Interviewer: The target is a type II toxin-antitoxin system PemK/MazF family toxin.

Target sequence: MKPGRASPTPNRWPTTPTGSHSTLVTTPHNRSARGEVWLAQVDKPRPVVVLTRDPLAGMLNAVIAAPVTSTIRGLSTEVTVGPRDGVRRESVANLDNVQLVPRTRLIRRVGRVRPETIAAICRALAIATGCQP

Starting binder: QSIIDRIEELIKAIEKAAKSKGGNPKIERAIEIAKSYIKKFKKSGGKISKKTVRLFEVAVFLIIEEIFSDDPKAFSKLIELAESIIEQ

In silico complex, binder last:
């Protein structure tokens, strides 16, 4: 004897919104990846470098990102980025201002930094957060 | 519930989930760093700059990302706790 618990048989997929989205959003964002440069609405629209590791960068409600600024102070927490990365002019990723950026604030991808730039960013982030090995 | 209490709850949840990962020097160092922020917050009497709080939040997300990216249950639970701290 088995309890009769038949699921409703809609077409192929349930498309009904549920209330479960409010706790953790796991909606895939498969185009946001670590090292990508996105125009993002932070204090104003500005480029940010996505630092969240893959595949999480496409899945989380917010990503860790370093804002890009053309104000260069020469600090160990700054990492050079430029036109090859999708930024109009020579700038720095400012790890002293690293922050969580909601996924909904990512407007469009404008580029991607090189792997050695990611390594430099990780070192600068360790300095900025006090997370030194 | 104070922010310090919520941060301590998060770190305990991370430590508990991390036990299932075994001894990992990166995990141990990450937890030590998070606990050092708690000590700073307690010593300051809550006079921590917004920049320091923001950096702490990022550090916590980095820890969760590094340790639990392959454990969806622990990851989801810890992200939920971390988001509740951020949304204050």
């Amino acid at each position: 004897m088995k309890p009769g618990r038949a699921s409703p048989t809609p077409n192929r997929w349930p498309t009904t919104p549920t209330g479960s989205h409010s706790t953790l959003v796991t909606t895939p964002h498969n185009r946001s990846a670590r090292g990508e440069v996105w125009l993002a609405q932070v204090d104003k629209p500005r480029p940010v470098v996505v630092l969240t590791r893959d595949p999480l960068a496409g899945m989380l409600n917010a990503v860790i990102a370093a804002p890009v600024t053309s104000t260069i102070r020469g600090l160990s927490t700054e990492v050079t980025v430029g036109p090859r990365d999708g930024v109009r002019r020579e700038s720095v990723a400012n790890l002293d201002n690293v922050q969580l950026v909601p996924r909904t604030r990512l407007i469009r991808r404008v580029g991607r930094v090189r792997p050695e730039t990611i390594a430099a960013i990780c070192r600068a982030l360790a300095i900025a957060t006090g997370c030194q090995p | 519930q104070s922010i310090i209490d919520r941060i301590e709850e998060l770190i305990k949840a991370i430590e508990k989930a991390a036990k299932s990962k075994g001894g990992n020097p990166k995990i141990e160092r990450a937890i030590e760093i998070a606990k050092s922020y708690i000590k700073k917050f307690k010593k300051s009497g809550g006079k921590i700059s917004k920049k320091t709080v923001r950096l702490f939040e990022v550090a916590v997300f980095l820890i969760i990302e590094e340790i639990f990216s392959d454990d969806p249950k622990a990851f989801s639970k810890l992200i939920e706790l971390a988001e509740s701290i951020i949304e204050q």

Designer: Every structure and binding effect here is computed rather than measured.

Interviewer: What does K51→E/V58→I do to the binder?

Designer: It is predicted to bind worse, so the start remains the parent. Both mutations lie in helix 3, but neither design can be placed reliably on the target, so contacts offer no explanation.

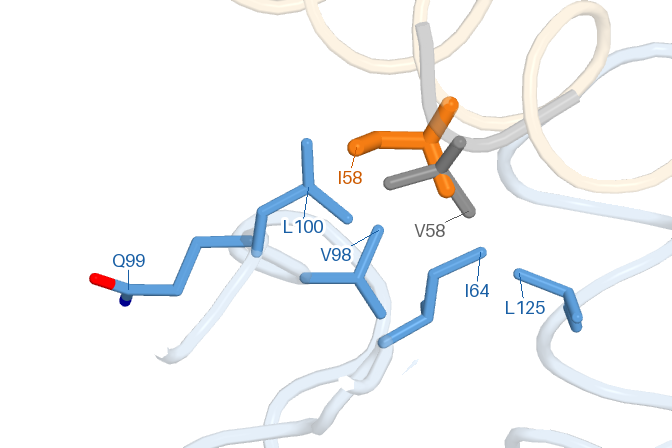
V58→I near target I64, V98 and Q99, with the old side chain gray, the new one orange and target residues blue. In every panel, a dashed line is a polar contact in that particular model; the text counts only contacts that most of the models share.

Interviewer: And R54→N/S76→R?

Designer: Predicted affinity rises, and this becomes the parent. A credible binding arrangement emerges, with N54 in helix 3 against target Q99 and R76 in helix 4 grazing target M59. The shorter, neutral asparagine may fit more easily, but either mutation could be responsible.

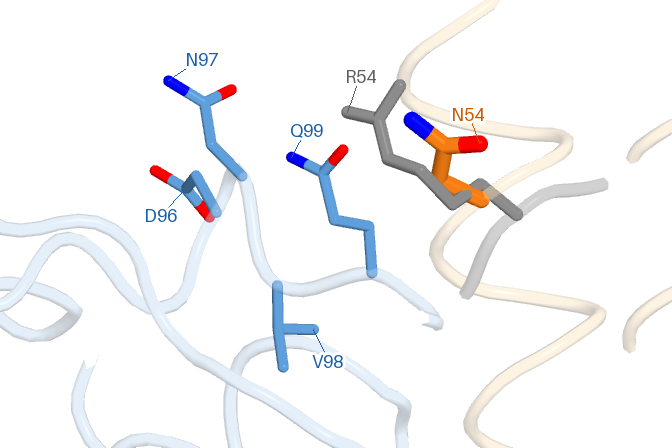
R54→N near target D96, N97, V98 and Q99.

Interviewer: What about K51→Y/D71→N?

Designer: The modelled interaction gets much weaker, and the placement becomes uncertain. K51 lies against target D96 in the parent, so losing its positive charge may matter. D71, in a loop, has no lasting contact to lose.

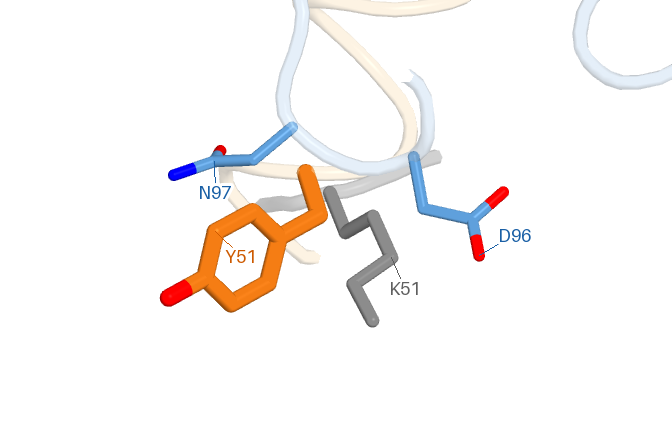
K51→Y near target D96 and N97.

Interviewer: How does I33→L/I79→L fare?

Designer: The predicted effect is negative. In helix 2, L33 keeps target C131 and adds G130, while in helix 4, L79 still meets target L60. Binder Y37 loses target T129, but these small changes give no clear cause.

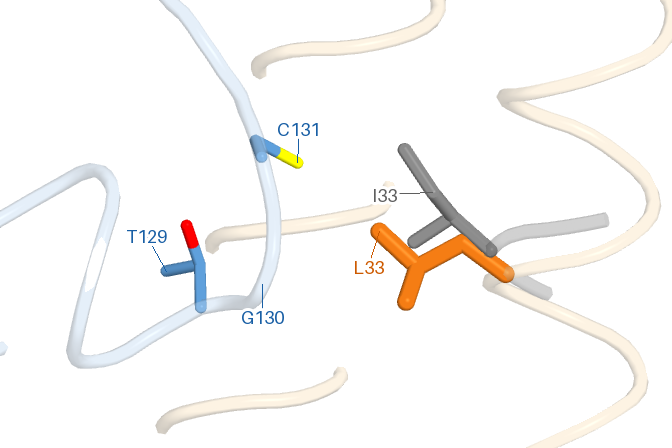
I33→L near target T129, G130 and C131.

Interviewer: And K51→H/F75→V?

Designer: Predicted affinity falls sharply, leaving no dependable arrangement. F75 in helix 4 covers target L56 and L60, which valine is probably too small to do. Histidine also removes most of the charge beside target D96, so both may contribute.

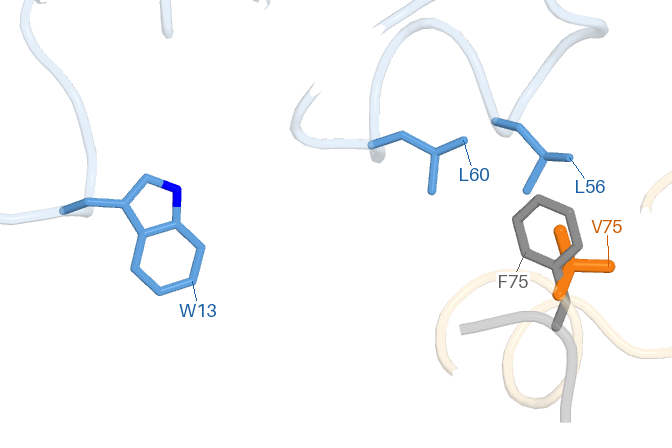
F75→V near target W13, L56 and L60.

Interviewer: What happens with D70→I?

Designer: It is predicted to bind better and becomes the parent. Neither residue, at the end of helix 3, holds a target contact, so the effect seems indirect. The binder repositions: I33 gains target G130, E65 gains target T52, and E66 forms a salt bridge with target R53, although Y37 loses its packing with target T129.

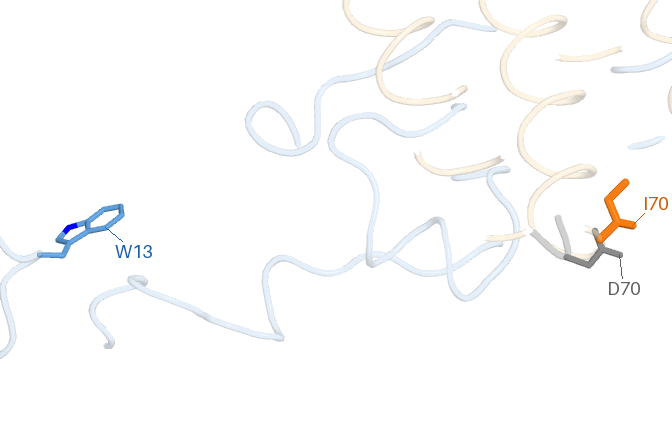
D70→I near target W13.

Interviewer: What about Y37→S/F68→L?

Designer: This variant is predicted to bind far worse and cannot be placed with confidence. In the parent, Y37 only brushes target A128 and T129, whereas F68 in helix 3 rests on target P55 and L56. Losing that ring over a hydrophobic patch is a plausible cause, though two aromatics go at once.

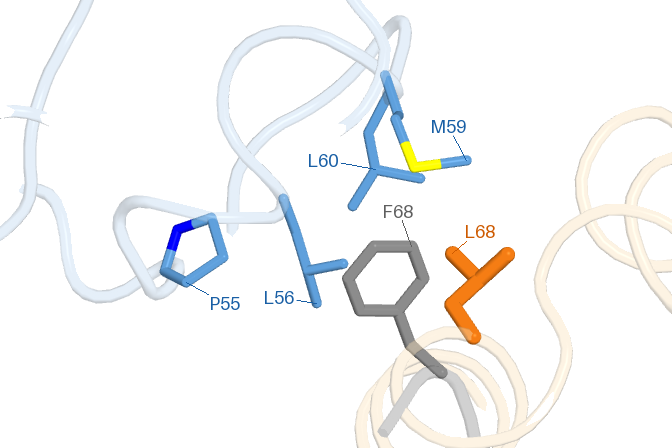
F68→L near target P55, L56, M59 and L60.

Interviewer: And K51→E/F75→Y?

Designer: The predicted effect is strongly negative. E51 only skims target D96 and N97, and Y75 loosens from target L56 and L60. The binder moves, with L55 gaining target V98 and I33 losing target G130. An acid beside an acid and a hydroxyl among leucines could each hurt.

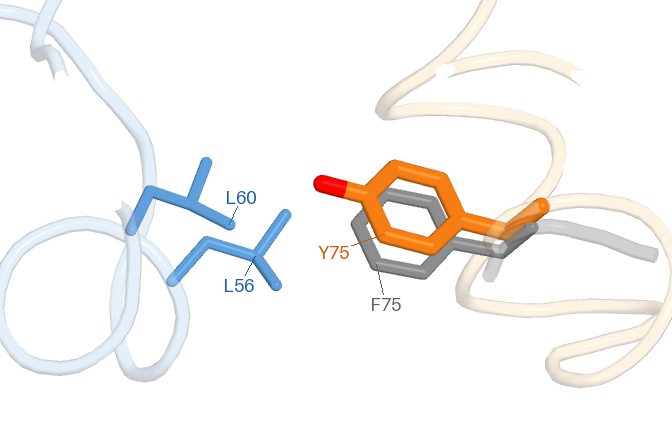
F75→Y near target L56 and L60.

Interviewer: What does E65→L/E66→K do?

Designer: The modelled interaction gets far weaker, with no reliable placement. Both helix 3 glutamates form salt bridges with target R53 in the parent. E65 also hydrogen-bonds to target T52 and the R53 backbone, and leans on target L56. Leucine cannot make those polar bonds, and lysine probably repels the arginine.

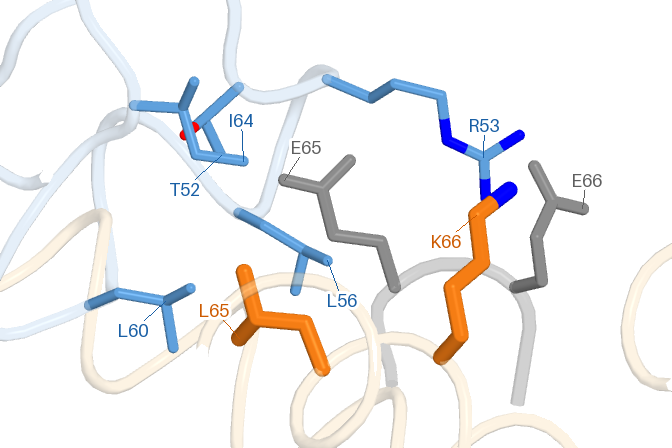
E65→L/E66→K laid onto the parent's pose, near target T52, R53 and L56.

Interviewer: How about I33→A/P72→K?

Designer: Predicted affinity rises, making this the parent. A33 gives up the contacts with target G130 and C131, position 72 stays off the target, and the binder settles differently. Contacts don't explain the gain, though a smaller residue at 33 may leave room to adjust.

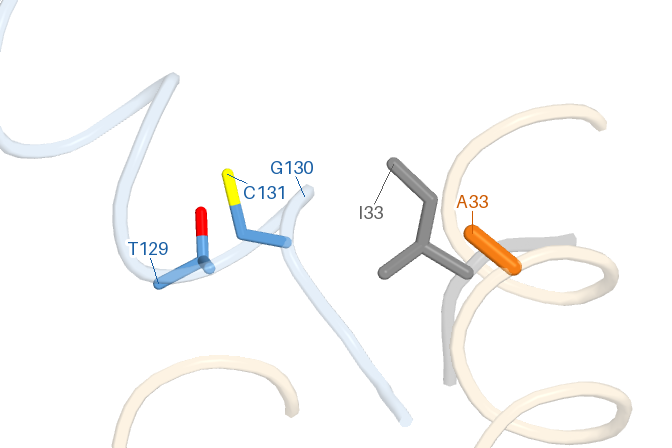
I33→A near target T129, G130 and C131.

Interviewer: And N54→V/E65→F?

Designer: Predicted affinity drops steeply, and the arrangement becomes uncertain. N54 meets target Q99 in the parent, while E65 engages target T52, R53 and L56. Again a nonpolar residue at 65 accompanies a large loss, suggesting the bonds to R53 matter, though V54 may share the blame.

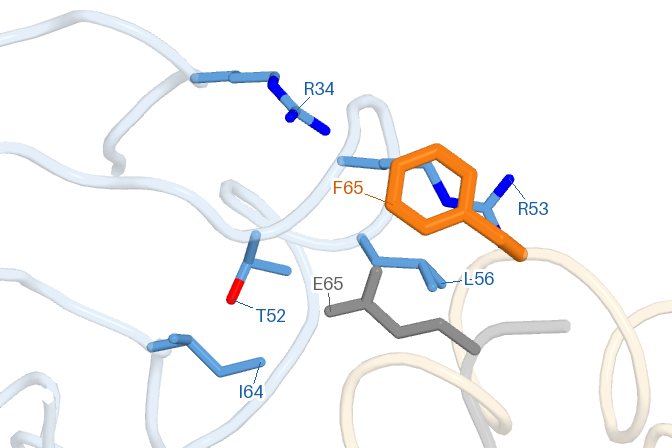
E65→F laid onto the parent's pose, near target T52, R53 and L56.

Interviewer: What about A59→L/I79→V?

Designer: The modelled interaction gets stronger, and both mutations carry forward. Neither position has a stable contact in the parent. Now L59 in helix 3 lightly reaches target T129 and C131, V79 sits against target L60, and Y37 hydrogen-bonds to the target T129 backbone. The fit appears closer at both edges, but neither mutation is isolated.

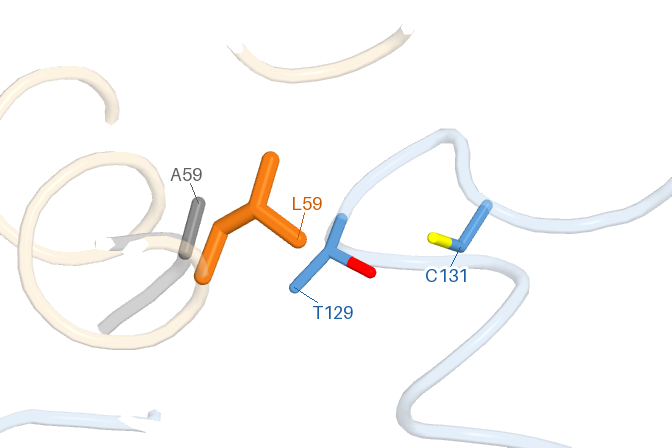
A59→L near target T129 and C131.

Interviewer: What does L55→K do?

Designer: Predicted affinity is about unchanged, so the parent stays. Lysine at this helix 3 position keeps leucine's contact with target A128, and adds a hydrogen bond to that backbone and a salt bridge with target D96. The cost of stripping water from the charges may cancel the benefit.

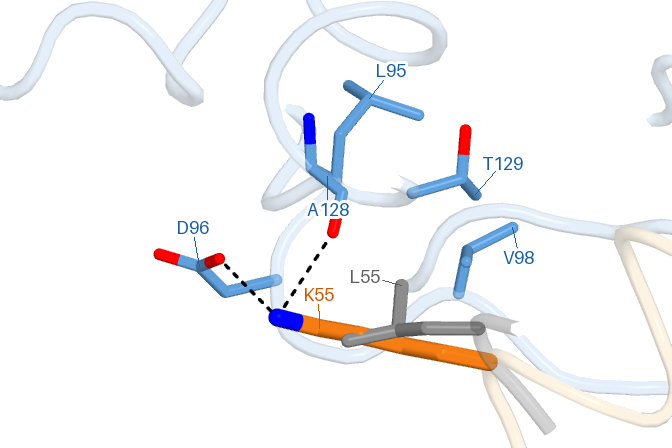
L55→K near target D96 and A128.

Interviewer: And K51→R/L55→K?

Designer: The predicted effect is neutral. K55 makes the same bonds, while R51 stays against target D96 and adds a hydrogen bond to target N97. The extra polar links bring no evident advantage.

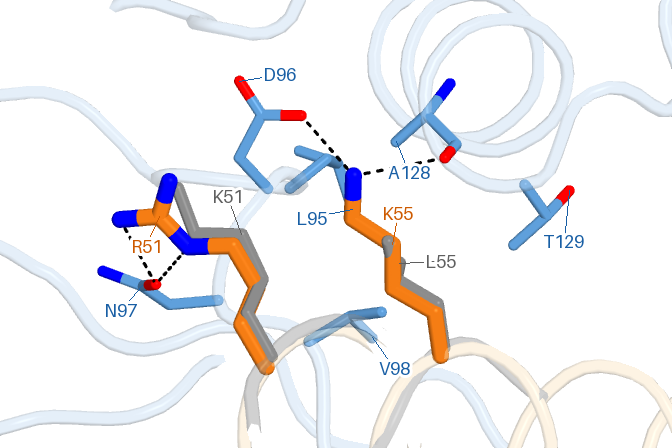
K51→R/L55→K near target D96, N97 and A128.

Interviewer: What about K51→R alone?

Designer: It is predicted to bind about as well as the parent. Arginine again reaches target N97 and preserves the positive charge beside target D96, which may be what counts. The variants removing that charge all fare worse, though each carries a second mutation.

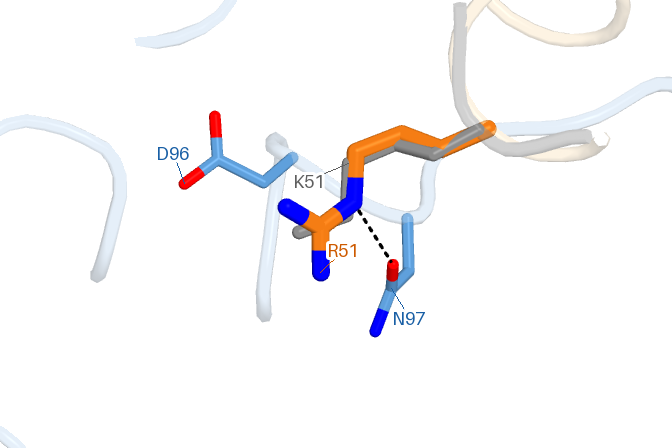
K51→R near target D96 and N97.

Interviewer: How does E57→D/F61→V fare?

Designer: It is predicted to bind much worse. Both helix 3 side chains shrink: D57 nearly loses target L100, while V61 still meets target I64 and L100. The binder shifts, bringing V61, A82 and I86 against target W13, but E65 loses target T52, F75 loses target L60, and E83 loses its hydrogen bond to target N61. The larger residues probably keep the helix properly seated.

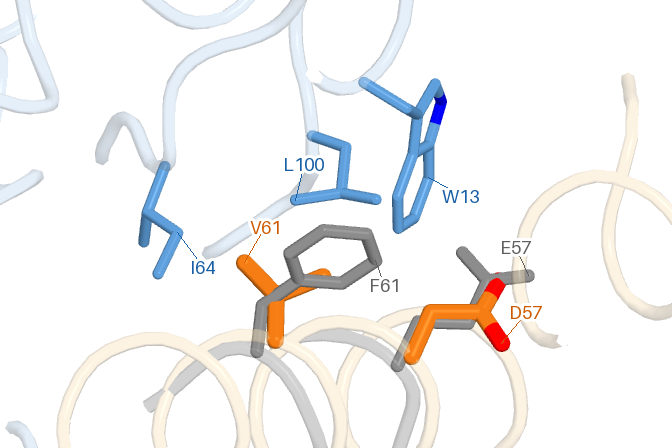
E57→D/F61→V near target W13, I64 and L100.

Interviewer: And S20→A/L55→K?

Designer: The modelled interaction stays much the same, and the parent is kept. Position 20 in helix 1 is off the interface with either residue, and K55 repeats its bonds to target D96 and A128.

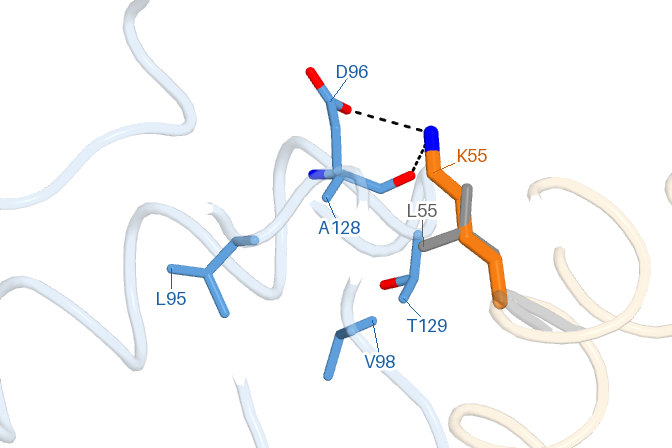
L55→K near target D96 and A128.

Interviewer: Which design comes out best overall?

Designer: The one carrying I33→A/R54→N/A59→L/D70→I/P72→K/S76→R/I79→V. It is predicted to bind far better than the start, with a confidently modelled interface.

Its sequence: QSIIDRIEELIKAIEKAAKSKGGNPKIERAIEAAKSYIKKFKKSGGKISKKTVNLFEVLVFLIIEEIFSIDKKAFRKLVELAESIIEQ

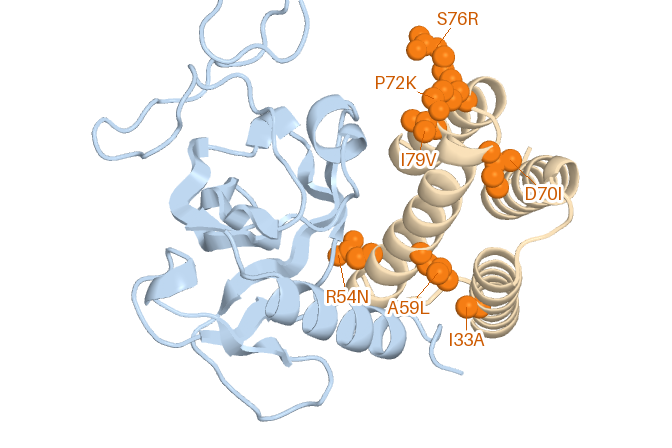
The final complex, with the target pale blue, the binder pale orange and side chains differing from the start as orange spheres.

Interviewer: What does this target want from a binder?

Designer: The predictions favor a hydrophobic face along helix 3, supported by helix 4. V58, F61 and L62 gather around target I64, reaching V98, L100 and L125, while L55 meets target A128. Phenylalanines at 68 and 75 cover target P55, L56 and L60, helped by V79.

Around that core, they favor glutamate at 65 for target R53 and lysine or arginine at 51 beside target D96. N54 meets target Q99, the long E57 side chain reaches target L100, and Y37 and E83 hydrogen-bond to the target's T129 backbone and N61, respectively.

They argue against shrinking the phenylalanines, adding a hydroxyl at 75, or removing the charges at 51 and 65, although that evidence comes from paired mutations. Extra polar bonds near target D96 bring no predicted gain, while a change outside the contact surface, such as D70→I, can.